Ycf54 from brown algae (Phaeophyceae) is the target, and the sequence used may be a single domain of it. Its binding site combines a strand available for backbone pairing, a neighboring helix and a loop near the C-terminus.

Target sequence: MDTPKCLTTYYFILASSDFLLVTEPVEEILRERVQHYRRIKKSTNFWLIRSPKFMESNQLVDLRGKVSKDCSAVVSLDKSFITWLKLRLNNVAVGSFVAPTDDITSPLASNFMV

Starting 65-residue minibinder: MKETIRVTKDKDGNYSLARVLYEYAPEVYDIILFIPRPPGDSEEVAKAKARVKAKELLAMVEALQ

Co-folded model of the target and the binder:
């Protein structure tokens, strides 16, 4: 059966790539979270994406003007995880989007900037 | 499909981070992964770990669509 596409809400934090990958202790925070999930037998449920294509969507026009061109995102279906992460990080943007849509066909895709 | 994997050492000389780029027309995926930290991984072992994890993460998204 050709079922209508199931729309899913994705939650994210967003910051410059330098902030997330170099200057902020995001790696240690995320590694500790993964270890916690292992202890309670929960699968890792987030993605760290460079240059997220979803930022080009009309759903995010207001946010697009507030961030640097070279940004990265931690994306998850788990709103509570994103809220938890936001509370541990300074100066990051938070948001959500719905996909798949005509505007966002692949929620984890990146812009390829050669 | 084109796959590029780059791994980076931390200040202690251990591979800690991978960048996995998949060009799977019409999409591009540029994913950052943390490499497990027991010391002693060669570059090739670190890349292999990153490849396995990247495929798992992409499969989870494909299952949602």
């Amino acid at each position: 059966m050709d079922t209508p596409k199931c729309l899913t809400t994705y939650y994210f934090i967003l910051a410059s790539s330098d902030f997330l990958l170099v200057t902020e202790p995001v790696e240690e925070i995320l590694r500790e979270r993964v270890q916690h999930y292992r202890r309670i037998k929960k699968s890792t449920n987030f993605w760290l994406i460079r240059s997220p294509k979803f930022m080009e969507s009309n759903q995010l026009v207001d946010l697009r003007g507030k961030v640097s061109k070279d940004c990265s995102a931690v994306v998850s279906l788990d709103k509570s995880f994103i809220t938890w992460l936001k509370l541990r990080l300074n100066n990051v943007a938070v948001g959500s989007f719905v996909a798949p849509t005509d505007d966002i066909t692949s929620p984890l895709a990146s812009n390829f900037m050669v | 499909m084109k796959e590029t994997i780059r791994v980076t050492k931390d200040k202690d000389g251990n591979y800690s981070l991978a960048r996995v780029l998949y060009e799977y027309a019409p999409e591009v995926y540029d994913i950052i992964l943390f490499i497990p930290r027991p010391p002693g991984d060669s570059e090739e072992v670190a890349k292999a770990k990153a490849r396995v994890k990247a495929k798992e993460l992409l499969a989870m998204v494909e299952a949602l669509q």

The binder's third strand pairs with target L48, R50 and S110, while its helix rests against target W47 and L108. All structures and binding effects here are computed, not measured. Each mutant makes one or two swaps in the baseline, the best binder so far.

## Mutant 1: D30V and F34V

Both swaps lie in the third strand. D30 lies against target R50 and makes backbone hydrogen bonds with R50 and S110, while F34 contacts target E27, L30, R31 and L48. The pair is predicted to be severely damaging. No reliable pose emerges, so the contacts cannot show which valine is responsible.

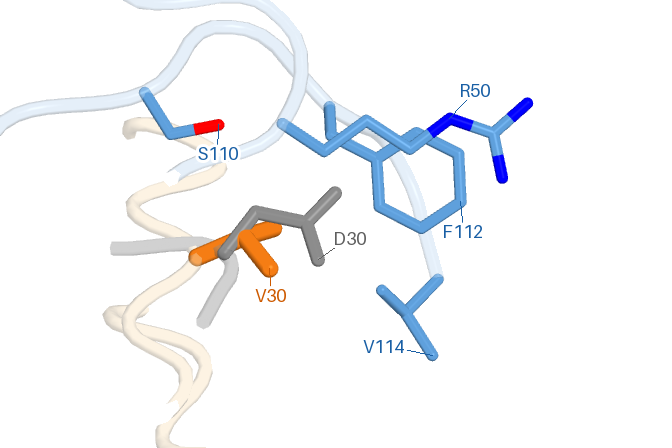
D30V near target R50, S110, F112 and V114, with the old side chain gray, the new one orange and target residues blue. In every panel, a dashed line is a polar contact in that particular model; the text follows the consensus of the predictions, so the two can differ.

## Mutant 2: F34I

Here F34 changes alone, giving up the ring that meets target E27, L30, R31 and L48. Predicted binding is improved, and this becomes the baseline. Isoleucine keeps target L30 and R31, and binder Q65 now reaches target P100. A compact hydrophobic side chain probably fits against the target helix more easily than a ring.

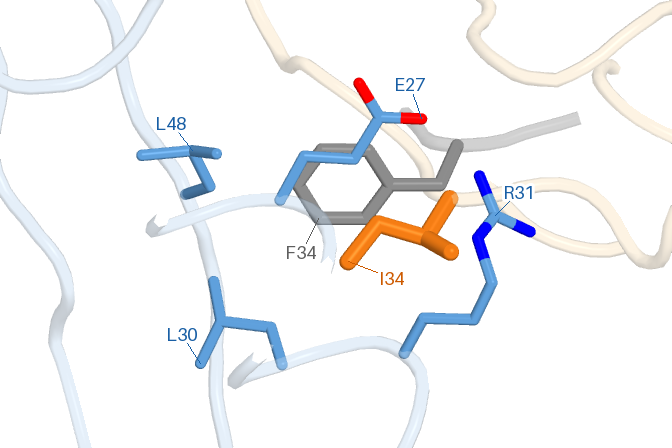
F34I beside target E27, L30, R31 and L48.

## Mutant 3: L17K and Q65M

L17, in the second strand, touches target E27, and the terminal Q65 touches target P100. Predicted binding is essentially unchanged, and neither swap is kept. Lysine adds a salt bridge to target E27 and a hydrogen bond to the target L21 backbone, while methionine stays on P100. Losses elsewhere, including the bridge from binder E27 to target K53, may offset these gains.

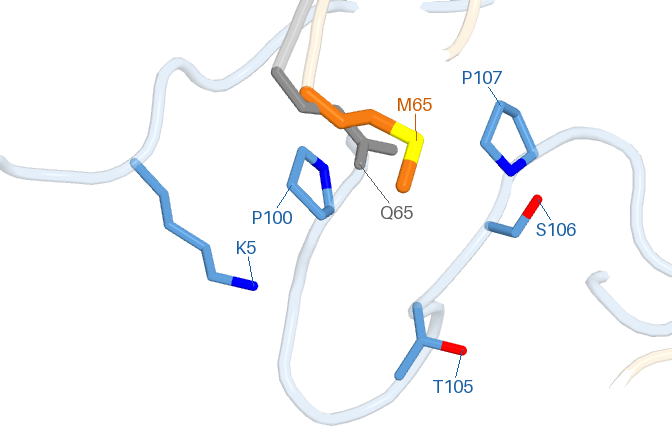
Q65M with target K5, P100 and T105 through P107.

## Mutant 4: S16D and I34Q

S16, in the second strand, makes a backbone hydrogen bond with target R31, and I34 sits on target L30 and R31. This mutant is expected to be a much weaker binder. Aspartate forms a salt bridge with target R31, but glutamine leaves L30 and R31 for target V34. Losing the hydrophobic fit at binder position 34 is a plausible cause, though neither swap is tested alone.

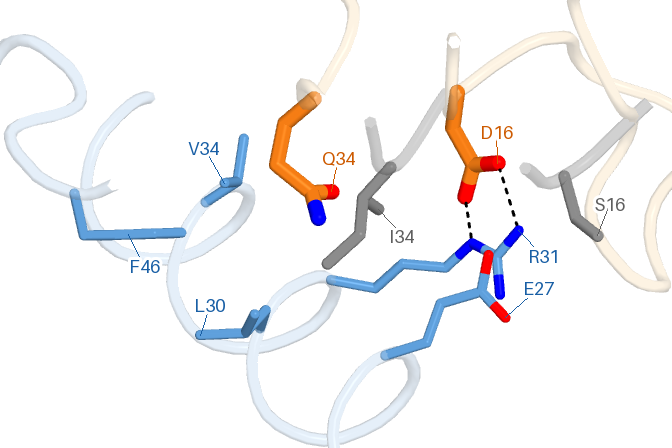
I34Q and S16D among target E27, L30, R31, V34 and F46.

## Mutant 5: I35Q and K53I

In the binder's third strand, I35 has a backbone hydrogen bond with target R31; in its helix, K53 grazes target T44. The combination is computed to be highly unfavorable, and the binder cannot be placed with confidence. Those sparse contacts do not explain so large an effect.

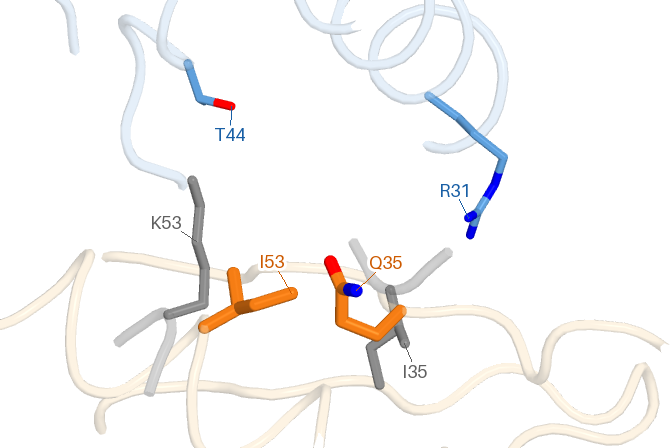
I35Q and K53I laid onto the baseline pose, near target R31 and T44.

## Mutant 6: V61Y and L64P

Late in the binder helix, V61 contacts target W47, P107 and L108, and L64 contacts target L77. The swaps are predicted to be tolerated, leaving the baseline as it is. The pose shifts: tyrosine spans target Y10, W47, L77 and L108, while proline only brushes target K5. The ring's wider reach may compensate for proline, which tends to disrupt helices.

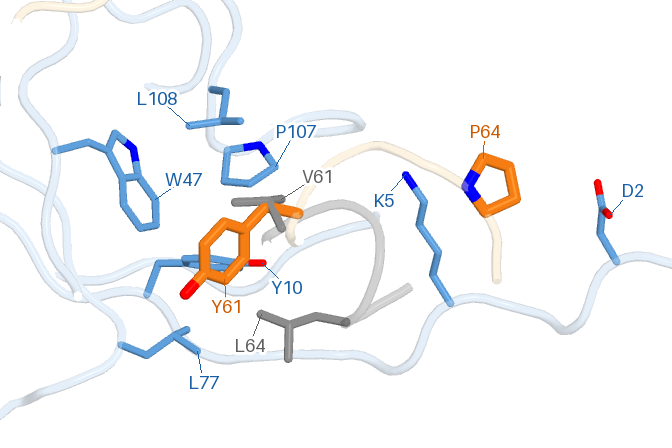
V61Y and L64P with target residues including K5, Y10, W47, L77 and L108.

## Mutant 7: I34V and Q65W

I34 rests on target L30 and R31, and Q65 on target P100. Together these swaps are expected to hurt. Valine keeps the same partners, but tryptophan finds no lasting contact, and binder S16 and I35 lose their backbone hydrogen bonds with target R31. Either the shorter valine or the bulky terminus could be responsible.

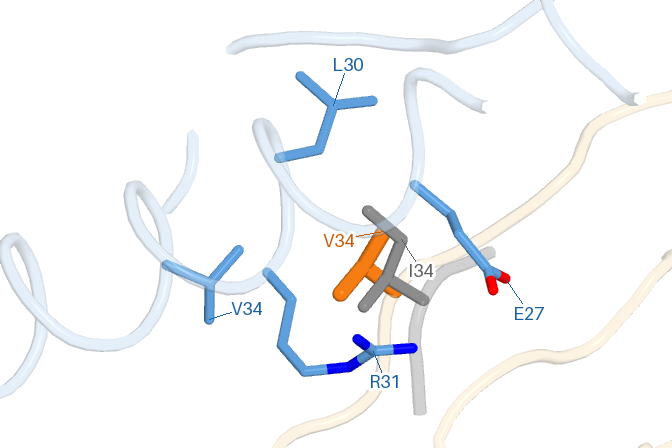
I34V facing target E27, L30, R31 and V34.

## Mutant 8: I32T and R37D

I32, midway along the third strand, pairs with the target L48 backbone and contacts target L21, L48 and R50. Binder loop residue R37 forms a salt bridge with target E28 but lies against the like-charged target R31. Predicted binding stays about level, so the baseline stands. Threonine holds only target L48, backbone pairing included, while aspartate bridges to target R38. Better charge matching may balance the thinner packing.

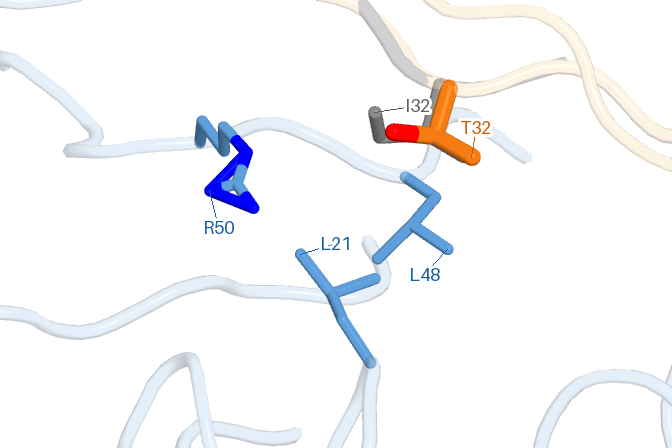
I32T beside target L21, L48 and R50.

## Mutant 9: I32K

This swap alone replaces the isoleucine lying on target L21, L48 and R50. Predicted binding is reduced. Lysine retains the strand pairing and contacts with target L21 and L48, even adding a hydrogen bond to the L21 backbone. However, target R50 loses contact with this position, its packing with binder R19 and its salt bridge with binder D30, suggesting that the added positive charge repels it.

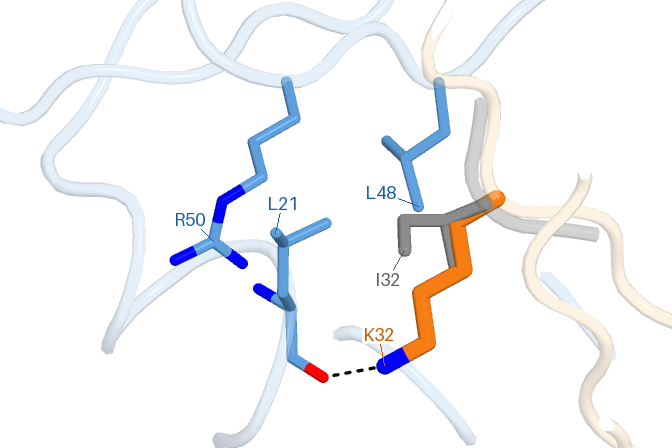
I32K beside target L21, L48 and R50.

## Mutant 10: L58D and Q65D

L58, in the binder helix, leans on target L108, and Q65 meets target P100. The two aspartates are expected to hurt badly, and no dependable pose results. A charge beside the hydrophobic target L108 is a likely problem, although the terminal swap may contribute.

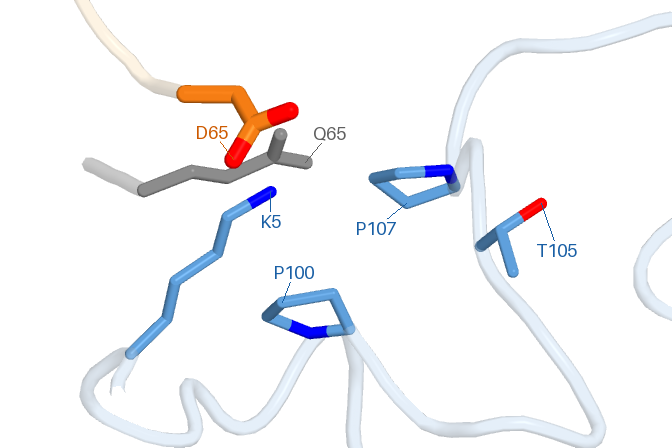
Q65D laid onto the baseline pose, near target K5, P100, T105 and P107.

## Mutant 11: P38E and L58V

P38, in a binder loop, has no persistent target contact, whereas L58 touches target L108. This pair is predicted to be advantageous, and both swaps join the baseline. Glutamate forms a salt bridge with target R38. Valine only skims target L108, but binder L57 now packs there. The new charge pair is an appealing explanation, though its share cannot be separated from the helix repacking.

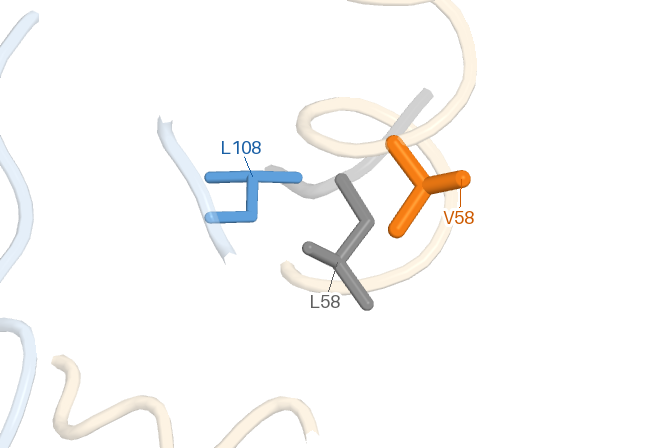
L58V next to target L108.

## Mutant 12: P36Y and R37L

In the same loop, P36 rests on target V34, while R37 sits near target R31 and makes a backbone hydrogen bond with target R38. Predicted binding is sharply reduced. Tyrosine reaches target E27, L30, L48 and the L20 backbone, and leucine finds no steady partner. The pose shifts, and target S110 pairs with binder D30 instead of V28. Accommodating the ring, or losing proline's rigidity, may pull the strand out of register.

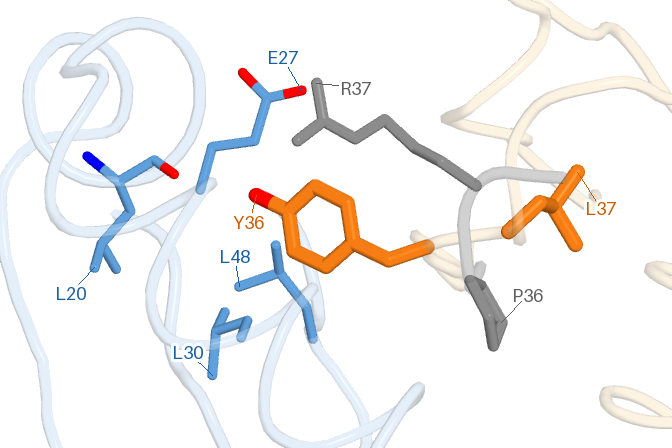
P36Y and R37L with target L20, E27, L30 and L48, the old binder laid onto the new pose.

## Mutant 13: Q65A

The terminal glutamine, which touches target P100, is cut back to alanine. The swap is computed to be neutral and is not carried forward. Alanine still meets P100, suggesting that this contact does not need a long side chain.

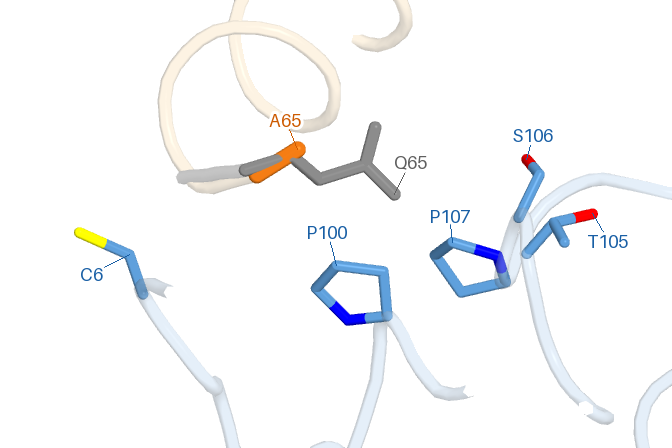
Q65A near target C6, P100 and T105 through P107.

## Mutant 14: V61F

In the current baseline's helix, V61 sits against target P107 and L108. With phenylalanine there, the mutant is expected to be a weaker binder. The ring keeps both partners and adds target S106, but binder I31 loses target I49. Extra bulk may disturb the adjacent strand; the tolerated tyrosine at this position comes with L64P and a shifted pose, which could make room.

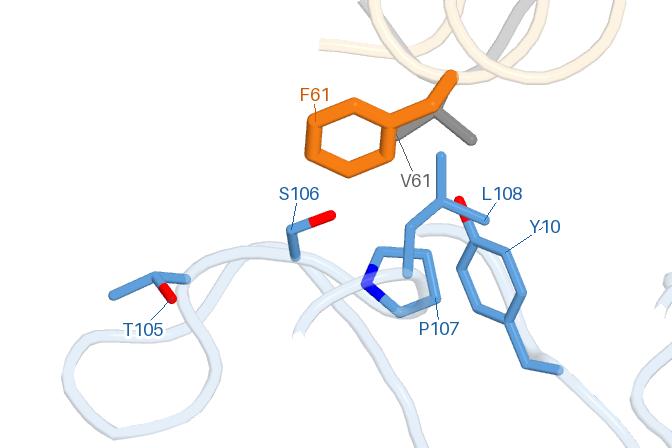
V61F with target Y10 and T105 through L108.

## Mutant 15: Y29Q and I35T

On the third strand, Y29 hydrogen bonds to target S106 and covers S106, L108 and A109, while I35 lightly touches target V34. The swaps are computed to be strongly unfavorable, with no trustworthy pose. Removing the ring from the target loop may matter, but so may placing a polar residue at binder position 35.

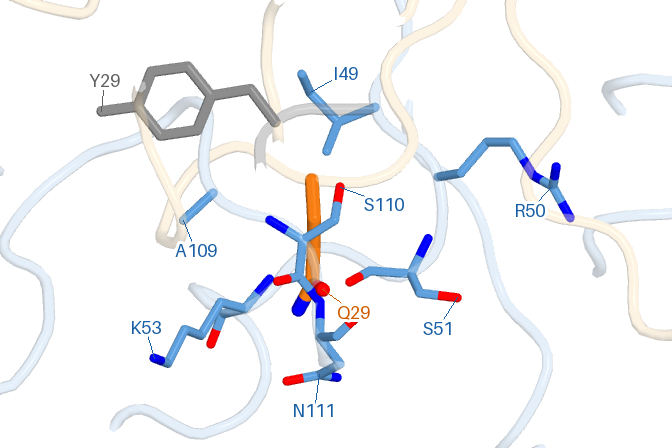
Y29Q laid onto the baseline pose, near target residues including I49, R50, A109 and S110.

## Mutant 16: Y29H and D30A

Y29 contacts target S106, L108 and A109, and its neighbor D30 lies against target R50, with backbone hydrogen bonds to R50 and S110. These swaps are expected to help, and both are kept. Histidine retains target L108 and A109, alanine preserves the backbone bonds, and binder D10 gains a salt bridge with target R31. A smaller ring and intact pairing appear sufficient, but the local contacts do not explain the gain or assign it to either swap.

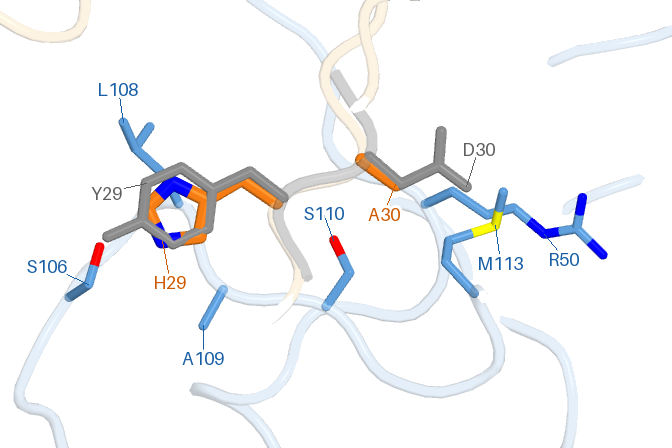
D30A and Y29H with target R50, S106, L108 through S110, and M113.

## Mutant 17: E23W

E23, in the second strand, makes only glancing contact with target V114. Tryptophan here is predicted to be very damaging. It finds no stable partner, the pose shifts, and binder I34 loses target V34 and F46. The contacts leave it unclear why this peripheral swap moves the binder.

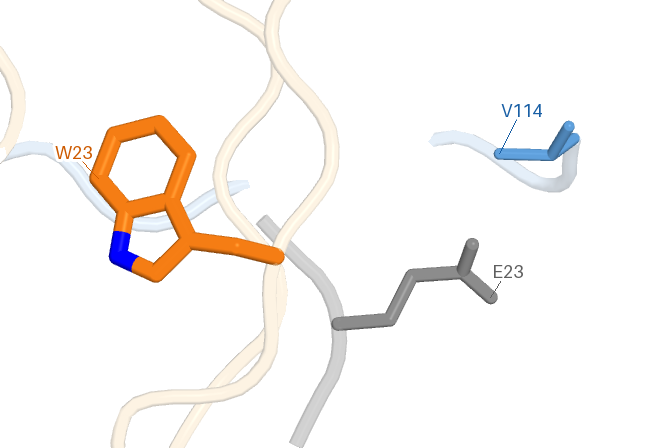
E23W near target V114.

## What the predictions favor

The best design is mutant 16, which carries Y29H, D30A, F34I, P38E and L58V. Its interface is modelled with confidence, and its predicted binding is greatly improved over the start.

Final sequence: MKETIRVTKDKDGNYSLARVLYEYAPEVHAIILIIPREPGDSEEVAKAKARVKAKELVAMVEALQ

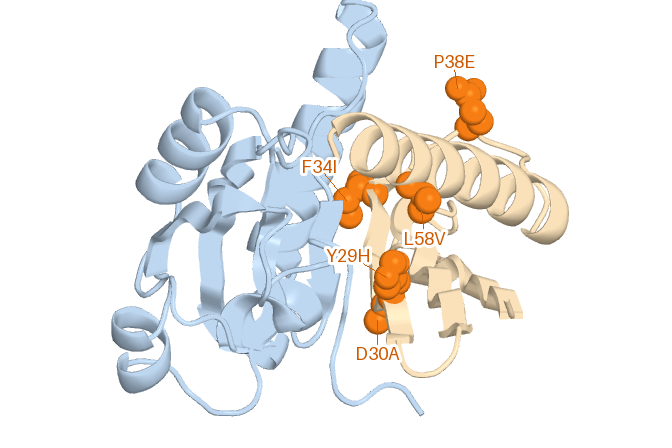
The whole final complex, with the target pale blue, the binder pale orange and side chains that differ from the start as orange spheres.

The predictions favor a binder strand whose positions 28, 30 and 32 pair with the backbone of target S110, R50 and L48. Along it, they suggest a ring at 29 against target L108 and A109, no need for more than alanine at 30, and an uncharged residue at 32. Isoleucine at 34, facing target L30 and R31, is the only gain traced to a single swap.

Around that strand, the best model places acidic binder residues 10 and 38 opposite target R31 and R38. Nonpolar helix residues at binder positions 57, 60, 61 and 64 cover target W47, L77, P107 and L108, while position 65 accepts glutamine or alanine.

The predictions argue against lysine at binder position 32, phenylalanine alone at 61 and tryptophan at 23. With less certainty, because the swaps come in pairs, they also discourage polar residues at 34 or 35, aspartate at 58, and large hydrophobic replacements at 36 and 37.